Mutations in a minibinder against ribosome-binding factor A

The target is ribosome-binding factor A from Bacillota.

Target sequence: MEFSRLARISEELKREISDIIRNELKDPRVPMMTSVTKVEITNDLKYAKVYVSVLGDEDTVKNAFDGLNSAAGFVRKEVGSRIRLRYTPQIIFVRDTSIEYGAHISKLLHDINTNKPEHEEQ

Starting binder sequence: SSYAENQREIRRLQRMIRGIKKAIKILRPMLAAAIADGNEEETEESSAAIDTLIDWISNARREIRKLRAQ

The predicted pose of the binder on its target:
Amino acid sequence: MEFSRLARISEELKREISDIIRNELKDPRVPMMTSVTKVEITNDLKYAKVYVSVLGDEDTVKNAFDGLNSAAGFVRKEVGSRIRLRYTPQIIFVRDTSIEYGAHISKLLHDINTNKPEHEEQ
Amino acid sequence: SSYAENQREIRRLQRMIRGIKKAIKILRPMLAAAIADGNEEETEESSAAIDTLIDWISNARREIRKLRAQ
């Protein structure tokens, strides 16, 4: 298995799965601030780990992954229609918490998530 | 939904975009420092964080366009 071929497939999967989640998935549990950050394909091409970052508290993130997991079959079907692979990998959604490192970023994400209406001072 | 509700949501999204831009502004010098130090782990983390924040701005701008078209 060529590393460059896996990298190309992973990048194409990331692009297509991002588009499917943004434009085709209509589950209200999946919030607007949901991003696919990385796709890792197993060497046998049977599974694609789709890493996802979600802006929100633990309940929001839990609901988002409930929605994503319930849609895994739909996402796999859409991937199969968009990318020509001998076998379309099964989709596994994995939470990506890497953006939450560092006190400065945690504070800014908290401020964004709890944004005040109208007369906000920064 | 009413015009007033849409305008309130647009202003909320605009405030979120400004907050996200502030986060990127903090991360860019951290990324530069990590690269200069040869800290590959922090370089990867900061770069991925910036990419995610940029994508969230794009999502918010798309939603603003939808609300303005209603």

All structures and binding outcomes here are computed predictions, not measurements.

Once W56F is made in helix 2, the binder is predicted to grip the target more tightly than the starting design does. Phenylalanine gives up tryptophan's hydrogen bond to target S35 but still lies against target M33, S35, S53, L55 and I99, and adds T34. The smaller ring may fit this largely nonpolar patch more comfortably. This design becomes the running best.

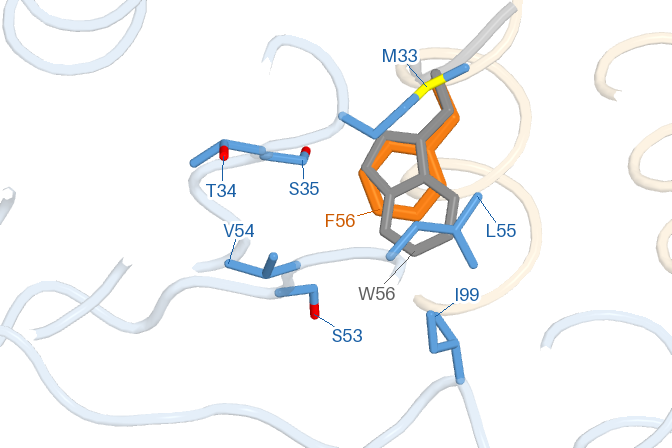
W56F beside target M33, S35, L55 and I99, with the old side chain gray, the new one orange and target residues blue. Throughout, dashed lines are the polar contacts of just the one model drawn; the text follows the consensus of the predictions, so the two can differ.

The A60Y variant is expected to associate far less readily than the running best. The helix 2 alanine only grazes target M32 and M33. Tyrosine may be too large for the space, although the variant yields no reliable bound structure to confirm this. A60 stays.

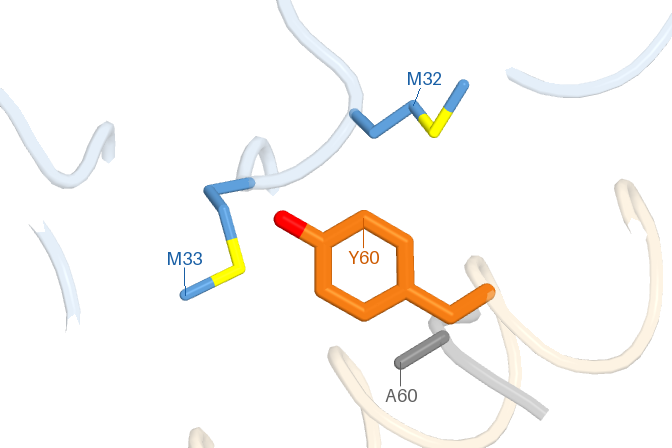
A60Y beside target M32 and M33.

Against the target, R15Q is predicted to perform on par with the running best and is not kept. This helix 1 position loses its hydrogen bond to target N115, which suggests that the bond contributes little.

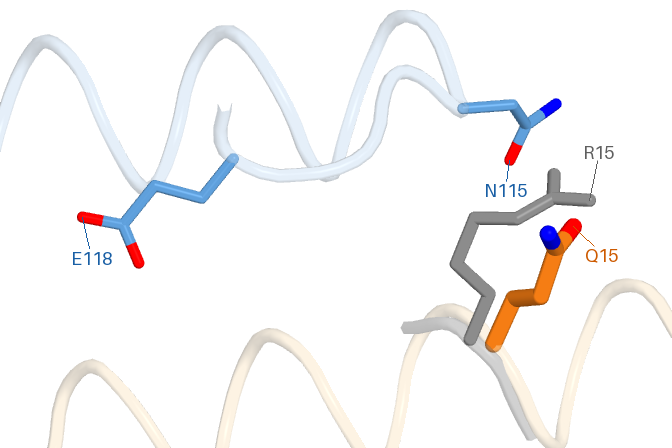
R15Q beside target N115 and E118.

With E45R, L53F and N59I made together in helix 2, the modelled grip tightens. Where glutamate only brushed target Y101, R45 rests on target S98 and Y101 and hydrogen-bonds to the backbone of T97 and E100. F53 turns a marginal contact into packing against target I99 and L109. I59 trades hydrogen bonds with the backbone of target M32 and T34 for packing across R22, M32 and M33. Greater nonpolar burial may explain the gain, but no single mutation can be credited. All three enter the running best.

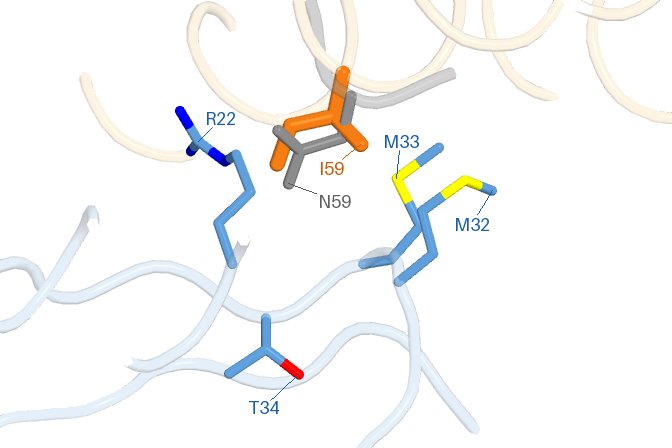
N59I beside target R22, M32, M33 and T34.

The design combining M16I, E42D and F56I is predicted to associate far less readily and is discarded. In helix 1, I16 keeps target M33 and I112 but loses L55, while in helix 2, D42 loses the hydrogen bond to target Y101. I56 reaches only target M33 and I99, leaving the strand residues that the ring covered. Losing the ring is a plausible cause, though this design does not isolate it.

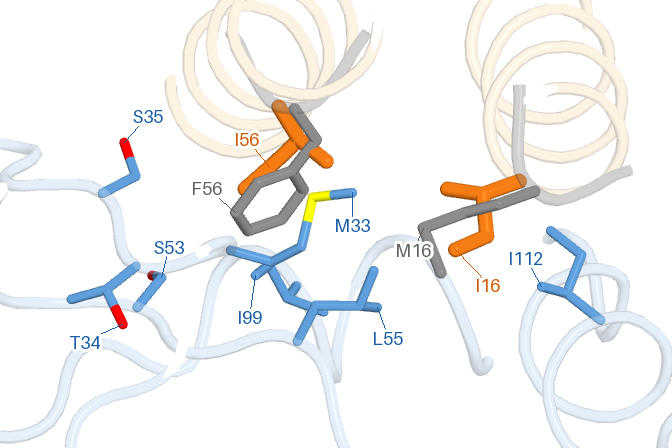
F56I and M16I beside target M33, S35, L55, I99 and I112.

The variant with E42L, F53Q and R62L is computed to perform far worse than the running best, which stands. L42 cannot hydrogen-bond to target Y101, and L62 loses touch with target R22, though it removes a like-charge pairing. Q53 merely skims target L109, where phenylalanine engaged both I99 and L109. A polar amide probably suits that hydrophobic surface poorly, but the three effects are not separated.

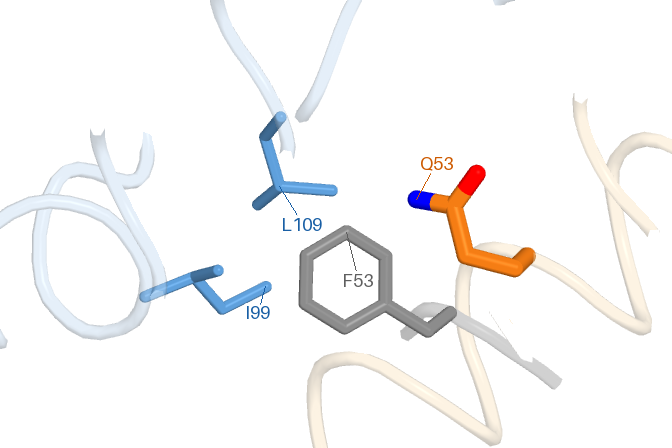
F53Q beside target I99 and L109.

After R45K, the binder is expected to hold the target about as tightly as before. Lysine stays against target Y101 but loses the backbone hydrogen bonds to T97 and E100, and the salt bridge from binder D55 to target R22 also disappears. These polar contacts appear dispensable here. R45 is retained.

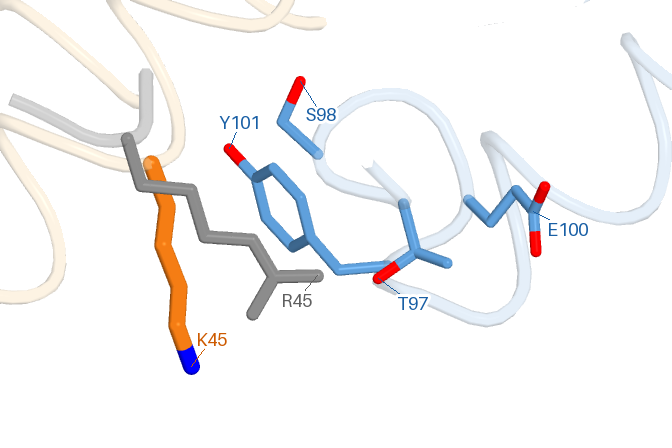
R45K beside target T97, S98, E100 and Y101.

The I20F variant is predicted to associate more readily and becomes the running best. Isoleucine scarcely reaches target L55 and I112 from helix 1, whereas phenylalanine settles against both and against M33. Binder F56 also gains target I99 while losing S53. The larger side chain likely fills spare room among these hydrophobic residues.

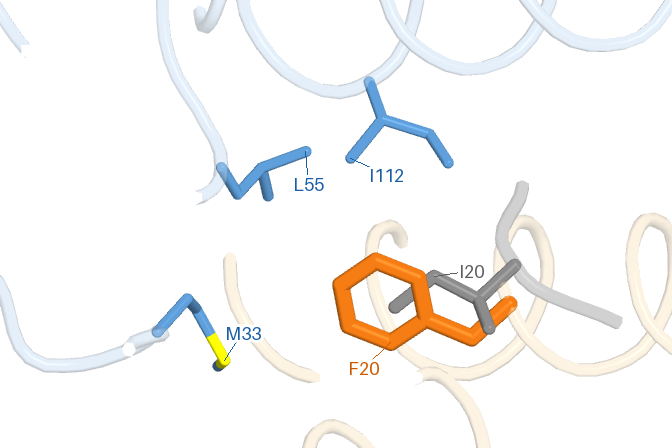
I20F beside target M33, L55 and I112.

Against the target, F56R performs far worse in the prediction and is dropped. Arginine keeps target M33 and hydrogen-bonds to S53, but abandons T34, S35, L55 and I99. Binder D55 also loses its hydrogen bond to target S35. One new bond seems poor compensation for placing a charge where an aromatic ring covered nonpolar surface.

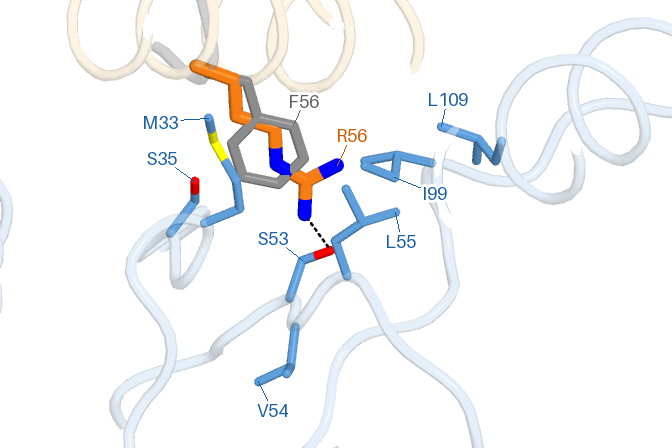
F56R beside target M33, S35, S53, L55 and I99.

Once I54Y is made, the predicted grip is about that of the running best. Neither side chain at this helix 2 position makes lasting contact with the target, which fits the unchanged outcome. I54 stays.

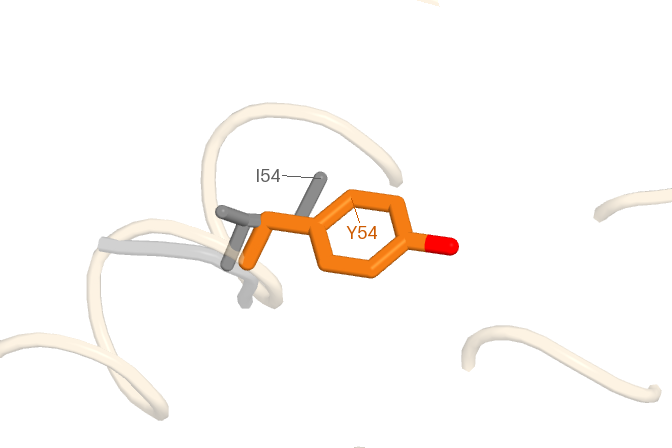
I54Y, with no target residue near enough to be drawn.

The E42D variant is expected to associate about as readily as the running best and is not adopted. In this background, both acids only brush target Y101. This suggests that the earlier large loss with M16I, E42D and F56I arose mainly from one or both of the other mutations.

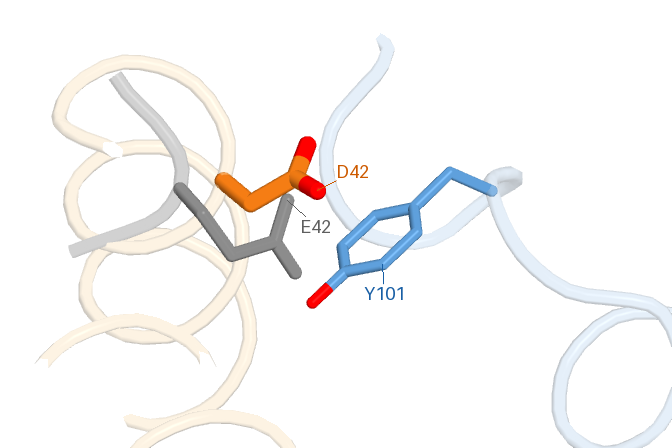
E42D beside target Y101.

R15M is predicted to perform on par with the running best. Methionine rests on target N115, where arginine now only grazes N115 and K116. As with glutamine, changing the contact with this target loop seems to matter little, and R15 remains.

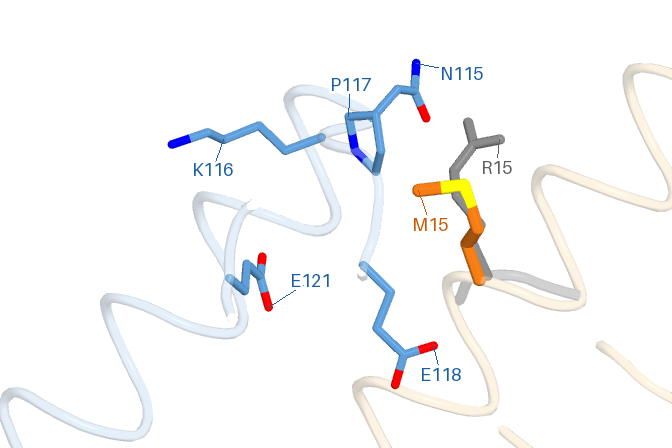
R15M beside target N115, K116 and E118.

With A48T in helix 2, the binder is predicted to grip more tightly. Alanine hardly reaches target S98, while threonine sits against both T37 and S98. Its small, branched side chain probably closes a gap beside these small polar residues. The mutation joins the running best.

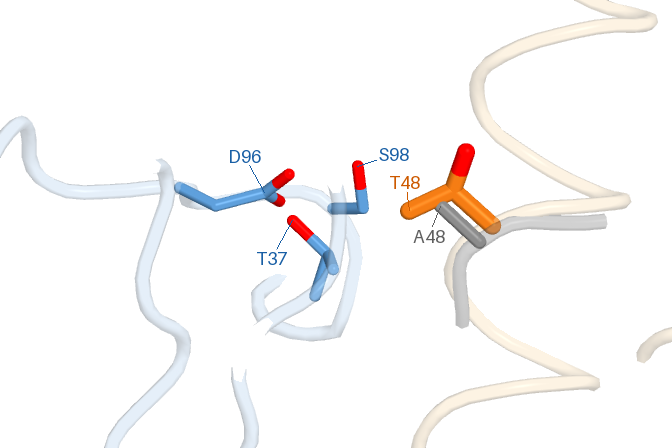
A48T beside target T37, D96 and S98.

The R45Q variant is modelled to associate about as readily as the running best and is not kept. Glutamine retains target Y101 but loses S98 and the backbone hydrogen bond to E100. Together with R45K, this suggests that neither the positive charge nor the backbone bonding is essential.

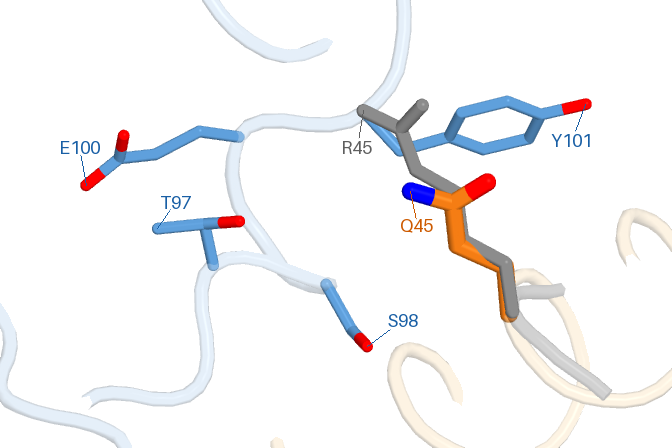
R45Q beside target S98, E100 and Y101.

The design with M30W, S46I and I59E is predicted to perform worse and is set aside. W30 in helix 1 touches target Y101 as methionine did, and I46 in helix 2 replaces a hydrogen bond to that tyrosine with packing. E59 forms a salt bridge with target R22 but leaves M32 and M33. The lost methionine contacts may outweigh the new charge pair, although the other mutations could contribute.

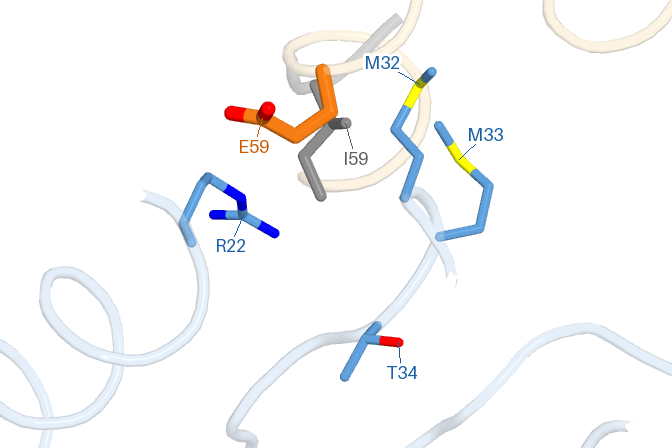
I59E beside target R22, M32 and M33.

Once S46N is made, the expected grip is about the same. Asparagine loses serine's hydrogen bond to target Y101 and finds no stable replacement, so that bond alone is unlikely to explain the preceding loss. S46 stays.

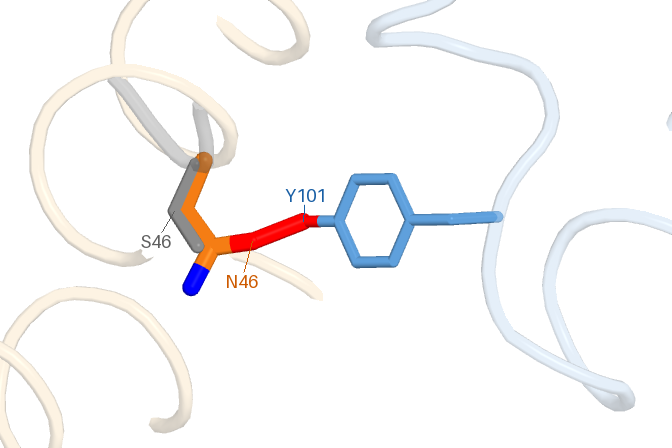
S46N beside target Y101.

The R62T variant is predicted to associate about as readily as the running best, which is unchanged. Arginine here only skims target N23 and threonine makes no persistent contact, so this helix 2 position appears peripheral.

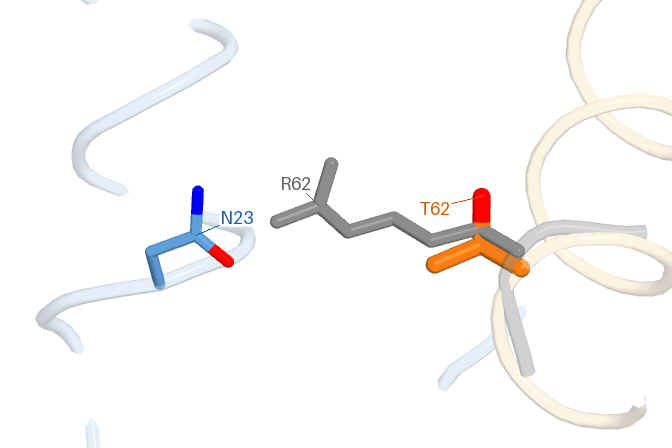
R62T beside target N23.

The variant with A32K, I35K and F53L is computed to perform on par with the running best and is not carried forward. Both helix 1 positions stay clear of the target. L53 touches target I99 and L109 more lightly than phenylalanine, while binder F20 gains target L109 and may compensate. Position 53 thus seems to tolerate a smaller hydrophobic residue in this background.

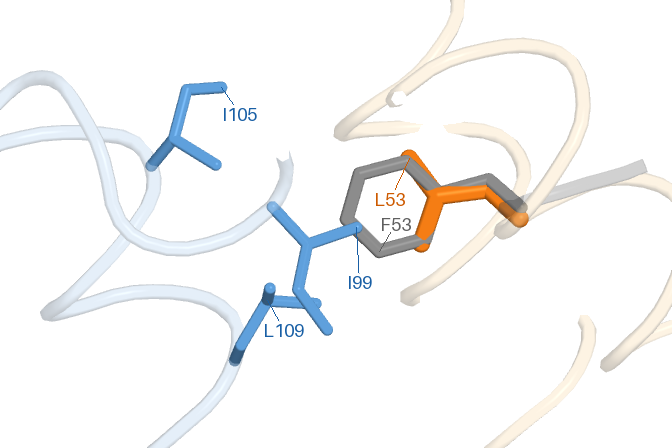
F53L beside target I99, I105 and L109.

With A49W in helix 2, the binder is predicted to grip far more loosely. Alanine sits against target S98 and I99. Tryptophan adds target E100, Y101, I105 and L109 and a hydrogen bond to the S98 backbone, but binder L27, T48 and T52 lose their contacts with target Y101, S98 and I99, respectively. The bulky ring probably pries apart surfaces that already fit closely. A49 stays.

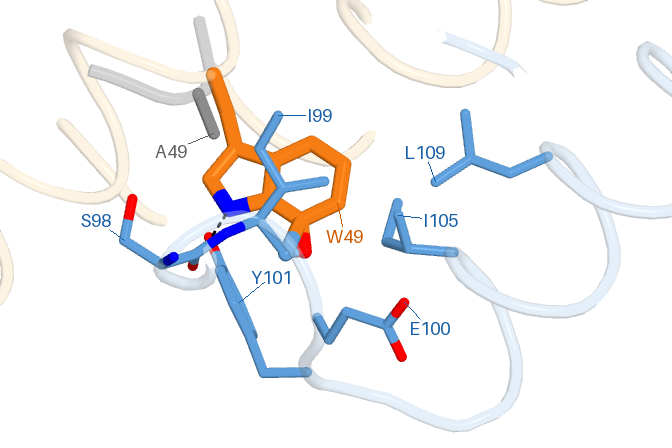
A49W beside target S98, I99, Y101, I105 and L109.

The best design overall carries I20F, E45R, A48T, L53F, W56F and N59I. It is predicted to bind far better than the starting design, and its interface is modelled with confidence.

Final binder sequence: SSYAENQREIRRLQRMIRGFKKAIKILRPMLAAAIADGNEEETERSSTAIDTFIDFISIARREIRKLRAQ

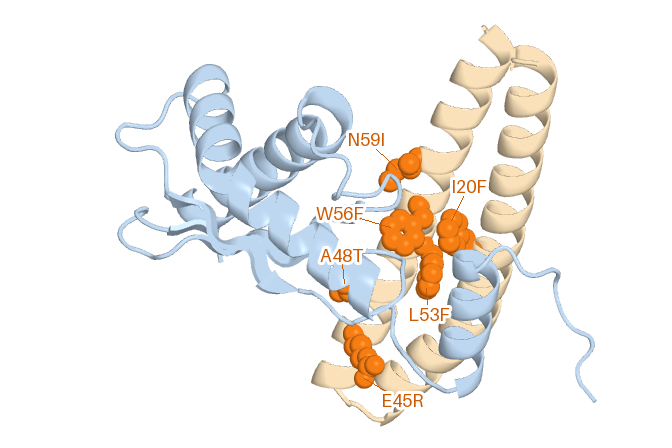
The final complex, with the target pale blue, the binder pale orange and the side chains that differ from the start as orange spheres.

The predictions favor a binder that covers target M32, M33, L55, I99, L109 and I112 with well-fitted hydrophobic side chains. The clearest preferences are for phenylalanine at binder positions 20 and 56 and for threonine at 48, against target T37 and S98. Combined mutations give less direct support for isoleucine at 59 and phenylalanine or leucine at 53. Binder positions 15, 42, 45, 46, 54 and 62 tolerate the single substitutions tried, so individual hydrogen bonds at the edge appear secondary to packing. The predictions argue against bulky rings in place of A49 or A60 and against arginine at 56, and more tentatively against isoleucine at 56, glutamine at 53 and glutamate at 59.